# Reading a Charged Helical Surface with a Nanobody

Our target was a DUF465 domain-containing protein from Deferribacterales, and the site on it was helical and awkward. Acidic and basic side chains crowd together there, with greasy patches between them. A binder has to answer each charge with a suitable partner and still find nonpolar surface to cover.

Target sequence: MLKVENELVEKMVQTDQDFRKLFEAHISFEQDLEALYSLKYFPPEVEAKIKEIKISKLRGKDKMEMLLAQKKSENNK

The binder was a nanobody, a single antibody domain that grips mainly through three loops, CDR1 to CDR3. We number it straight along the chain.

Starting binder: QVQLVESGGGLAKPGGSLRLSCVATGTTVSLGIVGWYRQAPGKDRELVAEIYSGGGTKYADSVKGRFTISRDDAKNAVYLQMSDLKSEDTAVYYCNIFEIGPALRRGDFGNYWGQGTRVTVSS

In silico complex, binder last:
């Protein structure tokens, strides 16, 4: 959750197309995981998909944090 | 190597229909965001439709109710069904994949574009 930058996050979603896509993908990955965890059992294919989505979600979050930090630096100058 | 190949463009009459296809190699349509953009002569490229990994969609207001994006993960393909075509839909349509996945380095994303398929709607 990007709680401390909520106002900047909302601005970036509206003004930076790459950031918007990262943000939307993050929400979509959370929904994907919720759906997969609701399954009755987890064969190896499902467990591999869960791991893939978790890594992708982490990568997207890392990129969003880097972009937010860069924007905060630009705003302070 | 990532390659996106669009097809299905052509000439249509107002009120007509076309179905665009985009087949991907070297990446997958199931990770991140896949979509269609268009660029009319002398204008900026604009979003038409997107489909997310979980199946959610987003449409430009100008195409809502007329265009439908869909995805076939087994064929690694994305489609745009265009109905009730208007002259203002005339443009080159581009497939886009915005990839976030474990194969990318930390802090990176993939942003891949096809070469485009032309759609002309004329009365």
């Amino acid at each position: 959750m990007l709680k401390v930058e909520n106002e900047l996050v909302e601005k970036m979603v509206q003004t930076d197309q790459d950031f918007r896509k990262l943000f939307e993908a993050h929400i979509s990955f959370e929904q994907d995981l919720e759906a997969l965890y609701s399954l009755k059992y987890f064969p190896p294919e499902v467990e591999a998909k869960i791991k893939e989505i978790k890594i992708s979600k982490l990568r997207g979050k890392d990129k969003m944090e880097m972009l937010l930090a860069q924007k905060k630096s630009e705003n302070n100058k | 190597q990532v390659q996106l190949v669009e097809s299905g463009g052509g000439l249509a009459k107002p009120g007509g229909s076309l179905r665009l296809s985009c087949v991907a190699t070297g990446t997958t349509v199931s990770l991140g965001i896949v979509g269609w953009y268009r660029q009319a002569p002398g204008k900026d490229r604009e979003l038409v439709a997107e489909i997310y990994s979980g199946g959610g969609t987003k449409y430009a207001d100008s195409v809502k109710g007329r265009f439908t994006i869909s995805r076939d993960d087994a064929k690694n393909a994305v489609y745009l069904q265009m109905s009730d075509l208007k002259s203002e839909d005339t443009a080159v349509y581009y497939c886009n994949i915005f990839e976030i996945g474990p194969a990318l380095r930390r802090g990176d994303f993939g942003n891949y574009w096809g070469q485009g398929t032309r759609v002309t709607v004329s009365s």

Every structure and every outcome here was computed; nothing was measured at the bench, so treat the binding effects as forecasts.

The working design is the best binder so far. Each variant was built on it and compared with it.

## N96T and R105L

With N96T and R105L in place, both in CDR3, the binder was predicted to underperform the working design. N96 had hydrogen-bonded to the target's K21; T96 held nothing steadily. R105 had only grazed the target's R59, and L105 lost even that. The binder's Y37 also let go of K21. Losing polar partners for K21 may explain the drop. Neither substitution was kept.

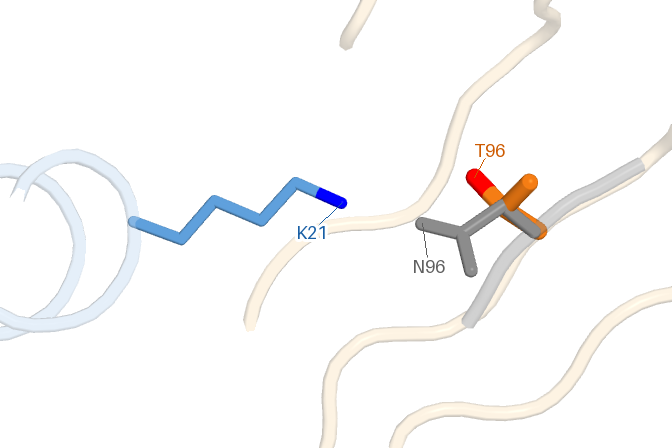
Close-up of N96T, with the old side chain in gray, the new one in orange and the target's K21 in blue. These views use one predicted model apiece and draw its polar contacts as dashes; the text goes by what most predictions agree on, which may be fewer bonds.

## G54L and G107Y

The G54L and G107Y variant's predicted binding to the target fell short of the working design's. In CDR2, the backbone of G54 had hydrogen-bonded to the target's S28 and D32. L54 lost those bonds and leaned on D32 and L36 instead. In CDR3, Y107 kept G107's backbone bond to K63 and added contact with D62 and M66. A greasy leucine was probably a poor match for the polar spot at S28 and D32. Both glycines stayed.

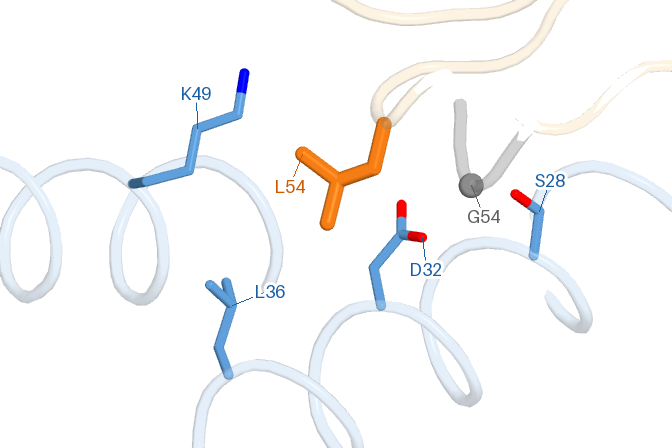
Close-up of G54L, with the target's S28, D32, L36 and K49.

## G54S and R106P

G54S and R106P likely made the binder tighter than the working design, by the model's prediction. S54 kept the backbone bonds to the target's S28 and D32, and added hydrogen bonds to S28 and Q31. In CDR3, R106 had formed a salt bridge with D62; P106 gave that up and rested against R59. Serine's small hydroxyl plausibly suited the polar patch, though the pair cannot be separated here. Both substitutions were carried forward.

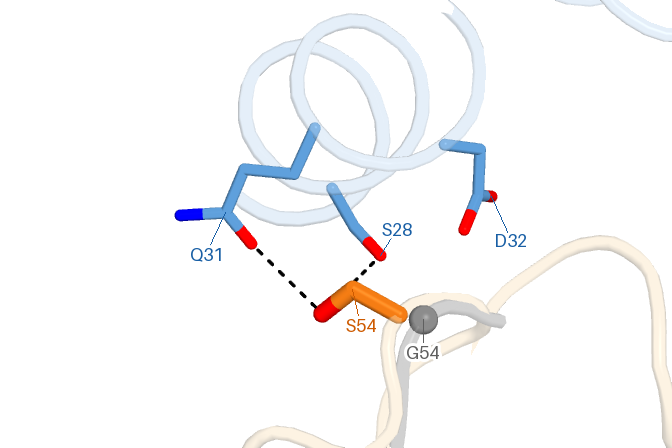
Close-up of G54S, with the target's S28, Q31 and D32.

## S54D

Versus the working design, the S54D variant was probably the weaker binder, and by a large predicted margin. S54 had bonded to the target's S28, Q31 and D32. With D54 the model could not settle on a way of docking, so there are no new contacts to read. Aspartate's negative charge close to the target's D32 is a likely source of repulsion. S54 stayed.

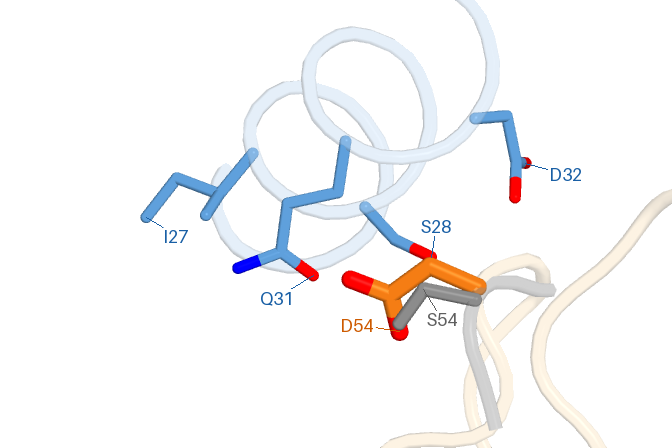
Close-up of S54D, with the variant laid onto the earlier design's pose and the target's I27, S28, Q31 and D32 drawn.

## S53Y and L104S

There was reason to expect that S53Y and L104S would make binding to the target weaker. In CDR2, S53 had hydrogen-bonded to the target's S28 and D32. Y53 gave up those bonds for packing against F29, K49 and I53. In CDR3, the backbone of L104 had bonded to R59, and S104 held nothing steadily. The large aromatic ring probably cost more in polar contacts than it returned in packing. The working design was unchanged.

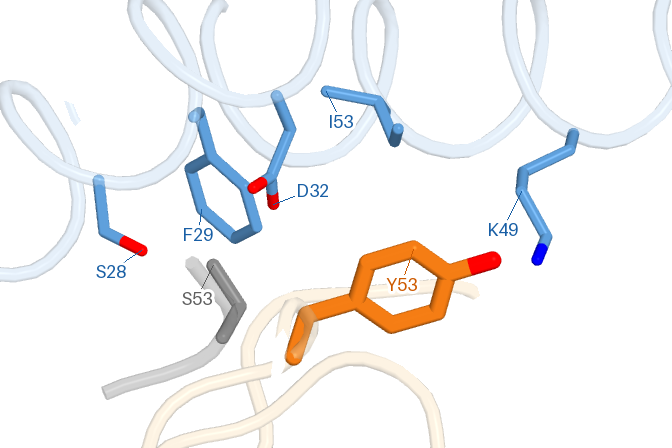
Close-up of S53Y, with the target's S28, F29, D32, K49 and I53.

## Y52N and I100K

Two changes were made to the binder: Y52N in CDR2 and I100K in CDR3. The predicted outcome for binding was a steep decline. Y52 had packed on the target's E24, while N52 reached nothing steadily. I100 had sat against L22, F29 and S56; K100 kept F29, bonded to S28 and formed a salt bridge with D32. The whole pose shifted as well. A charged lysine was probably a poor replacement for isoleucine beside greasy L22 and F29, even with an acid to pair with. Neither substitution was kept.

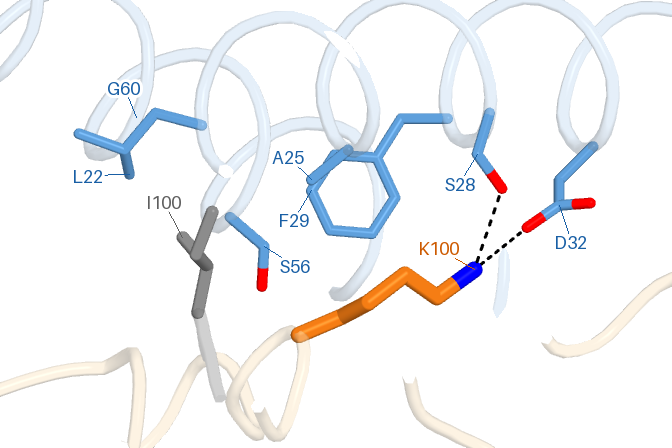
Close-up of I100K, with the target's L22, A25, S28, F29, D32, S56 and G60.

## G101S

With G101S in place, the binder was predicted to outperform the working design. This was a single substitution in CDR3, so the gain belongs to it alone. Yet G101 had only brushed the target's S56 and R59, and S101 did just the same. The contacts do not explain the result. S101 was carried forward.

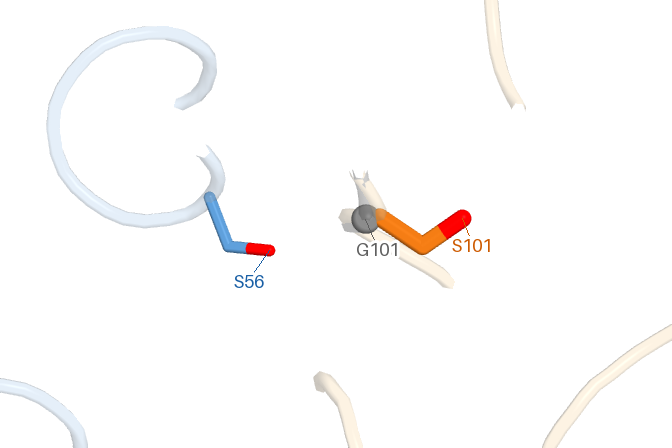
Close-up of G101S, with the target's S56.

## I33V and G107E

The I33V and G107E variant's predicted binding to the target surpassed the working design's. In CDR1, I33 had packed on the target's K21 and A25; the shorter V33 kept only K21. In CDR3, E107 stayed loosely near K63 and M66, much as G107 had. Nearby, P106 gained contact with D62, K63 and M66. A negative charge near K63 is a plausible benefit, though the two substitutions were not tested apart. Both were carried forward.

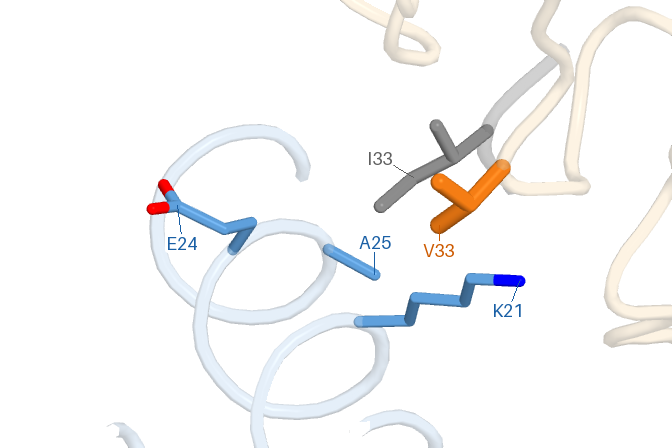
Close-up of I33V, with the target's K21, E24 and A25.

## I100P and E107L

I100P and E107L, both in CDR3, likely made the binder looser than the working design, by prediction. P100 kept the target's F29 and gained A25, but lost I100's contact with L22. L107 merely brushed K63. The backbones of P102 and L104 also dropped their hydrogen bonds to R59. Removing E107's negative charge beside K63 may have contributed. I100 and E107 stayed.

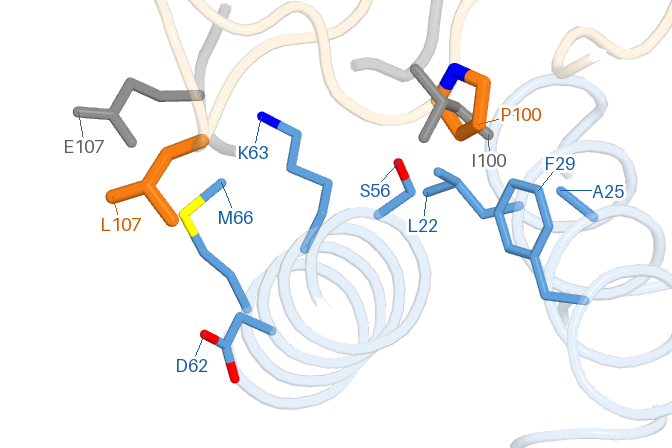
Close-up of I100P and E107L, with the target's L22, A25, F29, S56, D62, K63 and M66.

## S54G and K58T

Versus the working design, the S54G and K58T variant was probably the weaker binder in the model's estimate. G54 held on to the backbone bonds with the target's S28 and D32, but lost the serine's added bonds to S28 and Q31. K58, also in CDR2, had sat near the target's R20, positive beside positive; T58 made no steady contact. Losing the serine hydroxyl probably mattered, and easing the charge clash did not make up the difference. Neither substitution was kept.

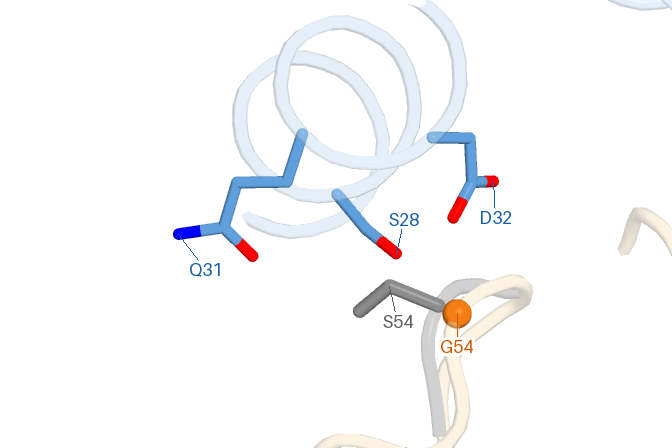
Close-up of S54G, with the target's S28, Q31 and D32.

## A103D and P106L

There was reason to expect that A103D and P106L, both in CDR3, would make binding to the target weaker. A103 had only grazed the target's R59, and D103 held nothing steadily. L106 still packed on D62, K63 and M66 and gained a backbone bond to K63, but it lost P106's contact with R59. P102 let go of both E52 and R59. Contacts were traded rather than simply lost, so they give no clean reason. The working design stood.

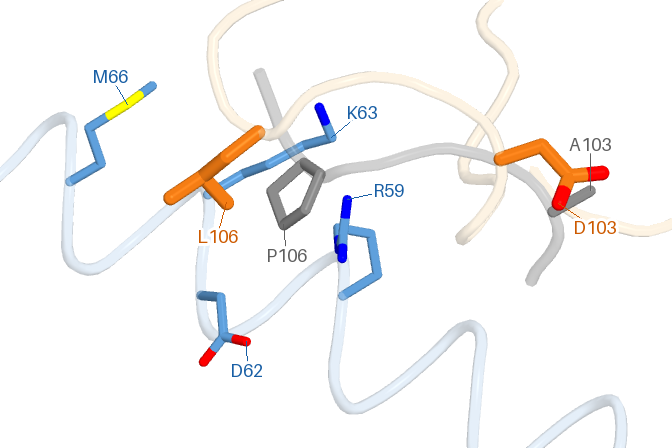
Close-up of P106L and A103D, with the target's R59, D62, K63 and M66.

## S101P and L104H

Two changes were made to the binder: S101P and L104H, both in CDR3. The predicted outcome for binding was a decline. P101 brushed the target's S56 and R59, as S101 had. H104 lost the backbone bond that L104 made to R59, and P102's backbone bond to R59 went too. Fewer polar ties to R59 may account for the result. Neither substitution was kept.

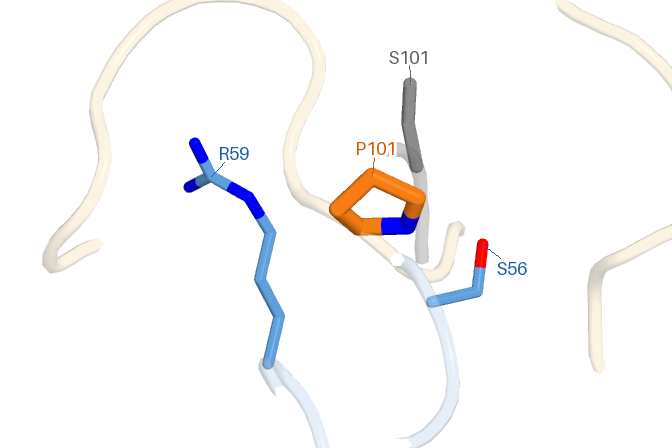
Close-up of S101P, with the target's S56 and R59.

## K58T and N111K

With K58T and N111K in place, the binder was predicted to underperform the working design. T58 again left the neighborhood of the target's R20 without a steady contact. In CDR3, N111 had hydrogen-bonded to both D18 and K21. K111 formed a salt bridge with D18 but lost K21. A positive lysine near the target's own lysine was probably unwelcome. K58 and N111 stayed.

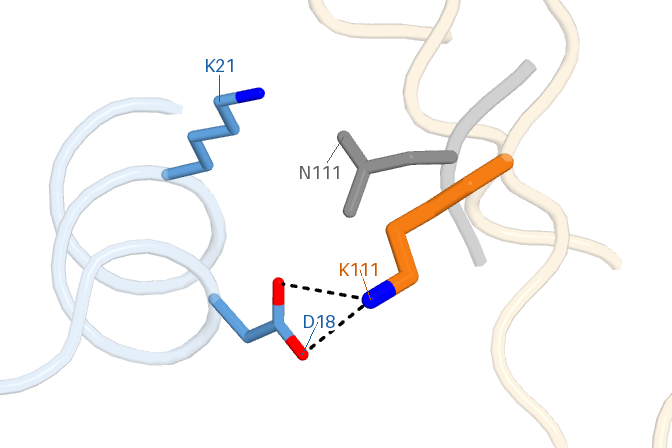
Close-up of N111K, with the target's D18 and K21.

## I100F and F109I

The I100F and F109I variant's predicted binding to the target fell far below the working design's. Both positions are in CDR3. F100 touched more than I100 had: the target's L22, A25, F29, S56 and G60. I109 kept F109's contact with K63 but lost R59, and N111 dropped its bond to D18. Phenylalanine may simply have been too large for position 100, despite its added contacts. Neither substitution was kept.

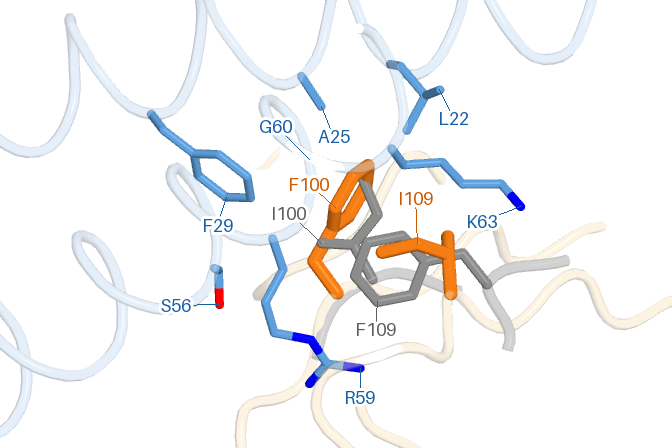
Close-up of I100F and F109I, with the target's L22, A25, F29, S56, R59, G60 and K63.

## S54P and F109L

S54P and F109L likely made the binder much looser than the working design, by prediction. P54 lost every hydrogen bond S54 had made to the target's S28, Q31 and D32, and packed on K49. L109 left R59, packed on L67 and made a backbone bond to K63. The pose shifted, and S53 lost its bonds to S28. Proline lacks serine's hydroxyl, which probably hurt at this polar spot. S54 and F109 stayed.

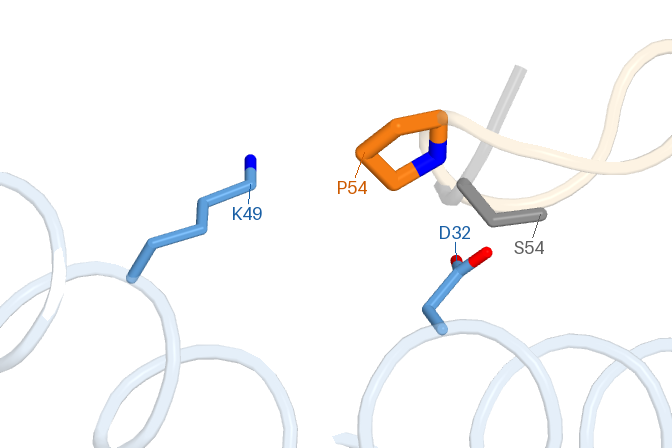
Close-up of S54P, with the old binder laid onto the new pose and the target's D32 and K49 drawn.

## P106S

Versus the working design, the P106S variant was probably the weaker binder, with a large predicted loss. P106 had packed on the target's R59, D62, K63 and M66. S106 kept only a backbone bond to R59, and N111 lost its bonds to D18 and K21. Small, polar serine likely offered too little nonpolar surface. As a single substitution, it carries the loss alone. P106 stayed.

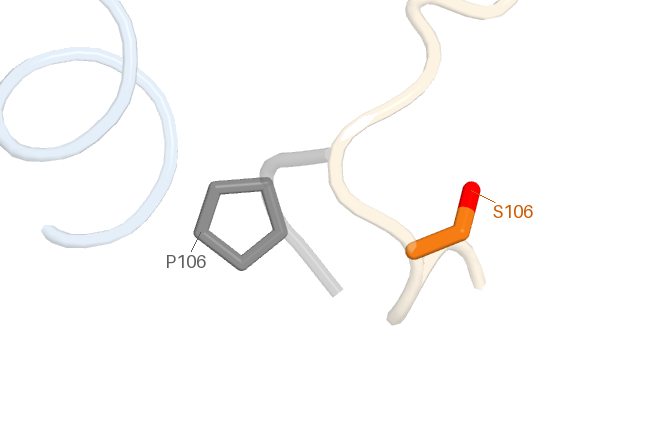
Close-up of P106S, with the old binder laid onto the new pose and no target residue close enough to be drawn.

## I100V and F109M

There was reason to expect that I100V and F109M would make binding to the target neither stronger nor weaker. V100 kept F29 and touched S56, but lost L22. M109 held R59 and K63 and added G60. Both replacements stayed nonpolar, which may be why the prediction barely moved. With no gain, the working design kept I100 and F109.

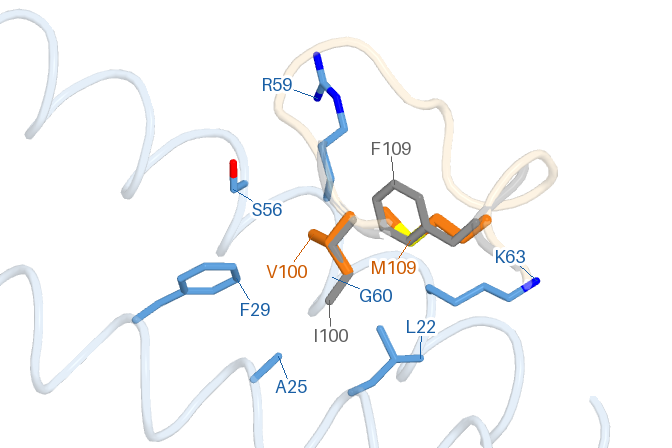
Close-up of F109M and I100V, with the target's L22, A25, F29, S56, R59, G60 and K63.

## N96R and I100L

Two changes were made to the binder: N96R and I100L, both in CDR3. The predicted outcome for binding was a severe decline. N96 had bonded to the target's K21, and I100 had packed on L22 and F29. The model found no dependable pose for the variant, so its contacts cannot be read. Arginine's positive charge near K21 is a likely problem. Neither substitution was kept.

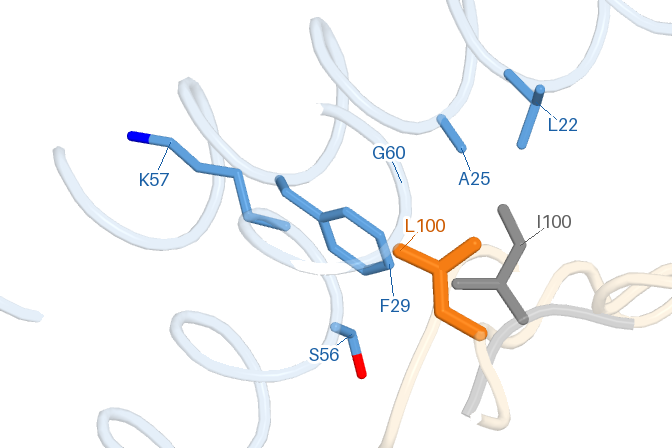
Close-up of I100L, with the target's L22, A25, F29, S56, K57 and G60.

## The final design

The overall best was the working design as it stood after I33V and G107E, which also carried G54S, R106P and G101S. It was predicted to bind far better than the starting binder.

Final sequence: QVQLVESGGGLAKPGGSLRLSCVATGTTVSLGVVGWYRQAPGKDRELVAEIYSSGGTKYADSVKGRFTISRDDAKNAVYLQMSDLKSEDTAVYYCNIFEISPALRPEDFGNYWGQGTRVTVSS

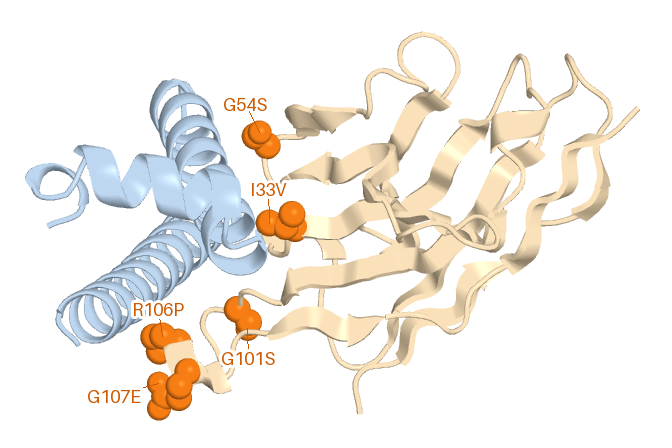
The whole final complex, with the target in pale blue, the binder in pale orange and the side chains that differ from the start as orange spheres.

## What this target wants from a binder

The predictions favor small, polar residues at binder positions 53 and 54, facing the target's S28, Q31 and D32. Serine did well at 54, while aspartate alone was costly; leucine and proline also lost, though in pairs.

Position 100 favors a mid-sized, branched nonpolar side chain against L22 and F29. Isoleucine and valine held up; lysine, proline, phenylalanine and leucine all came in losing pairs. At 109, phenylalanine or methionine looks suitable beside R59 and K63.

Proline is favored at 106, where serine alone cost a great deal. Serine at 101 helped by itself, for reasons the contacts don't show. Glutamate at 107, near K63, is promising but was never isolated.

Asparagine at 96 and 111 suits K21 and D18, and added positive charge there is best avoided, though those tests were paired too. Finally, the backbones of P102 and L104 tie the binder to R59, so changes that disturb that stretch of CDR3 deserve caution.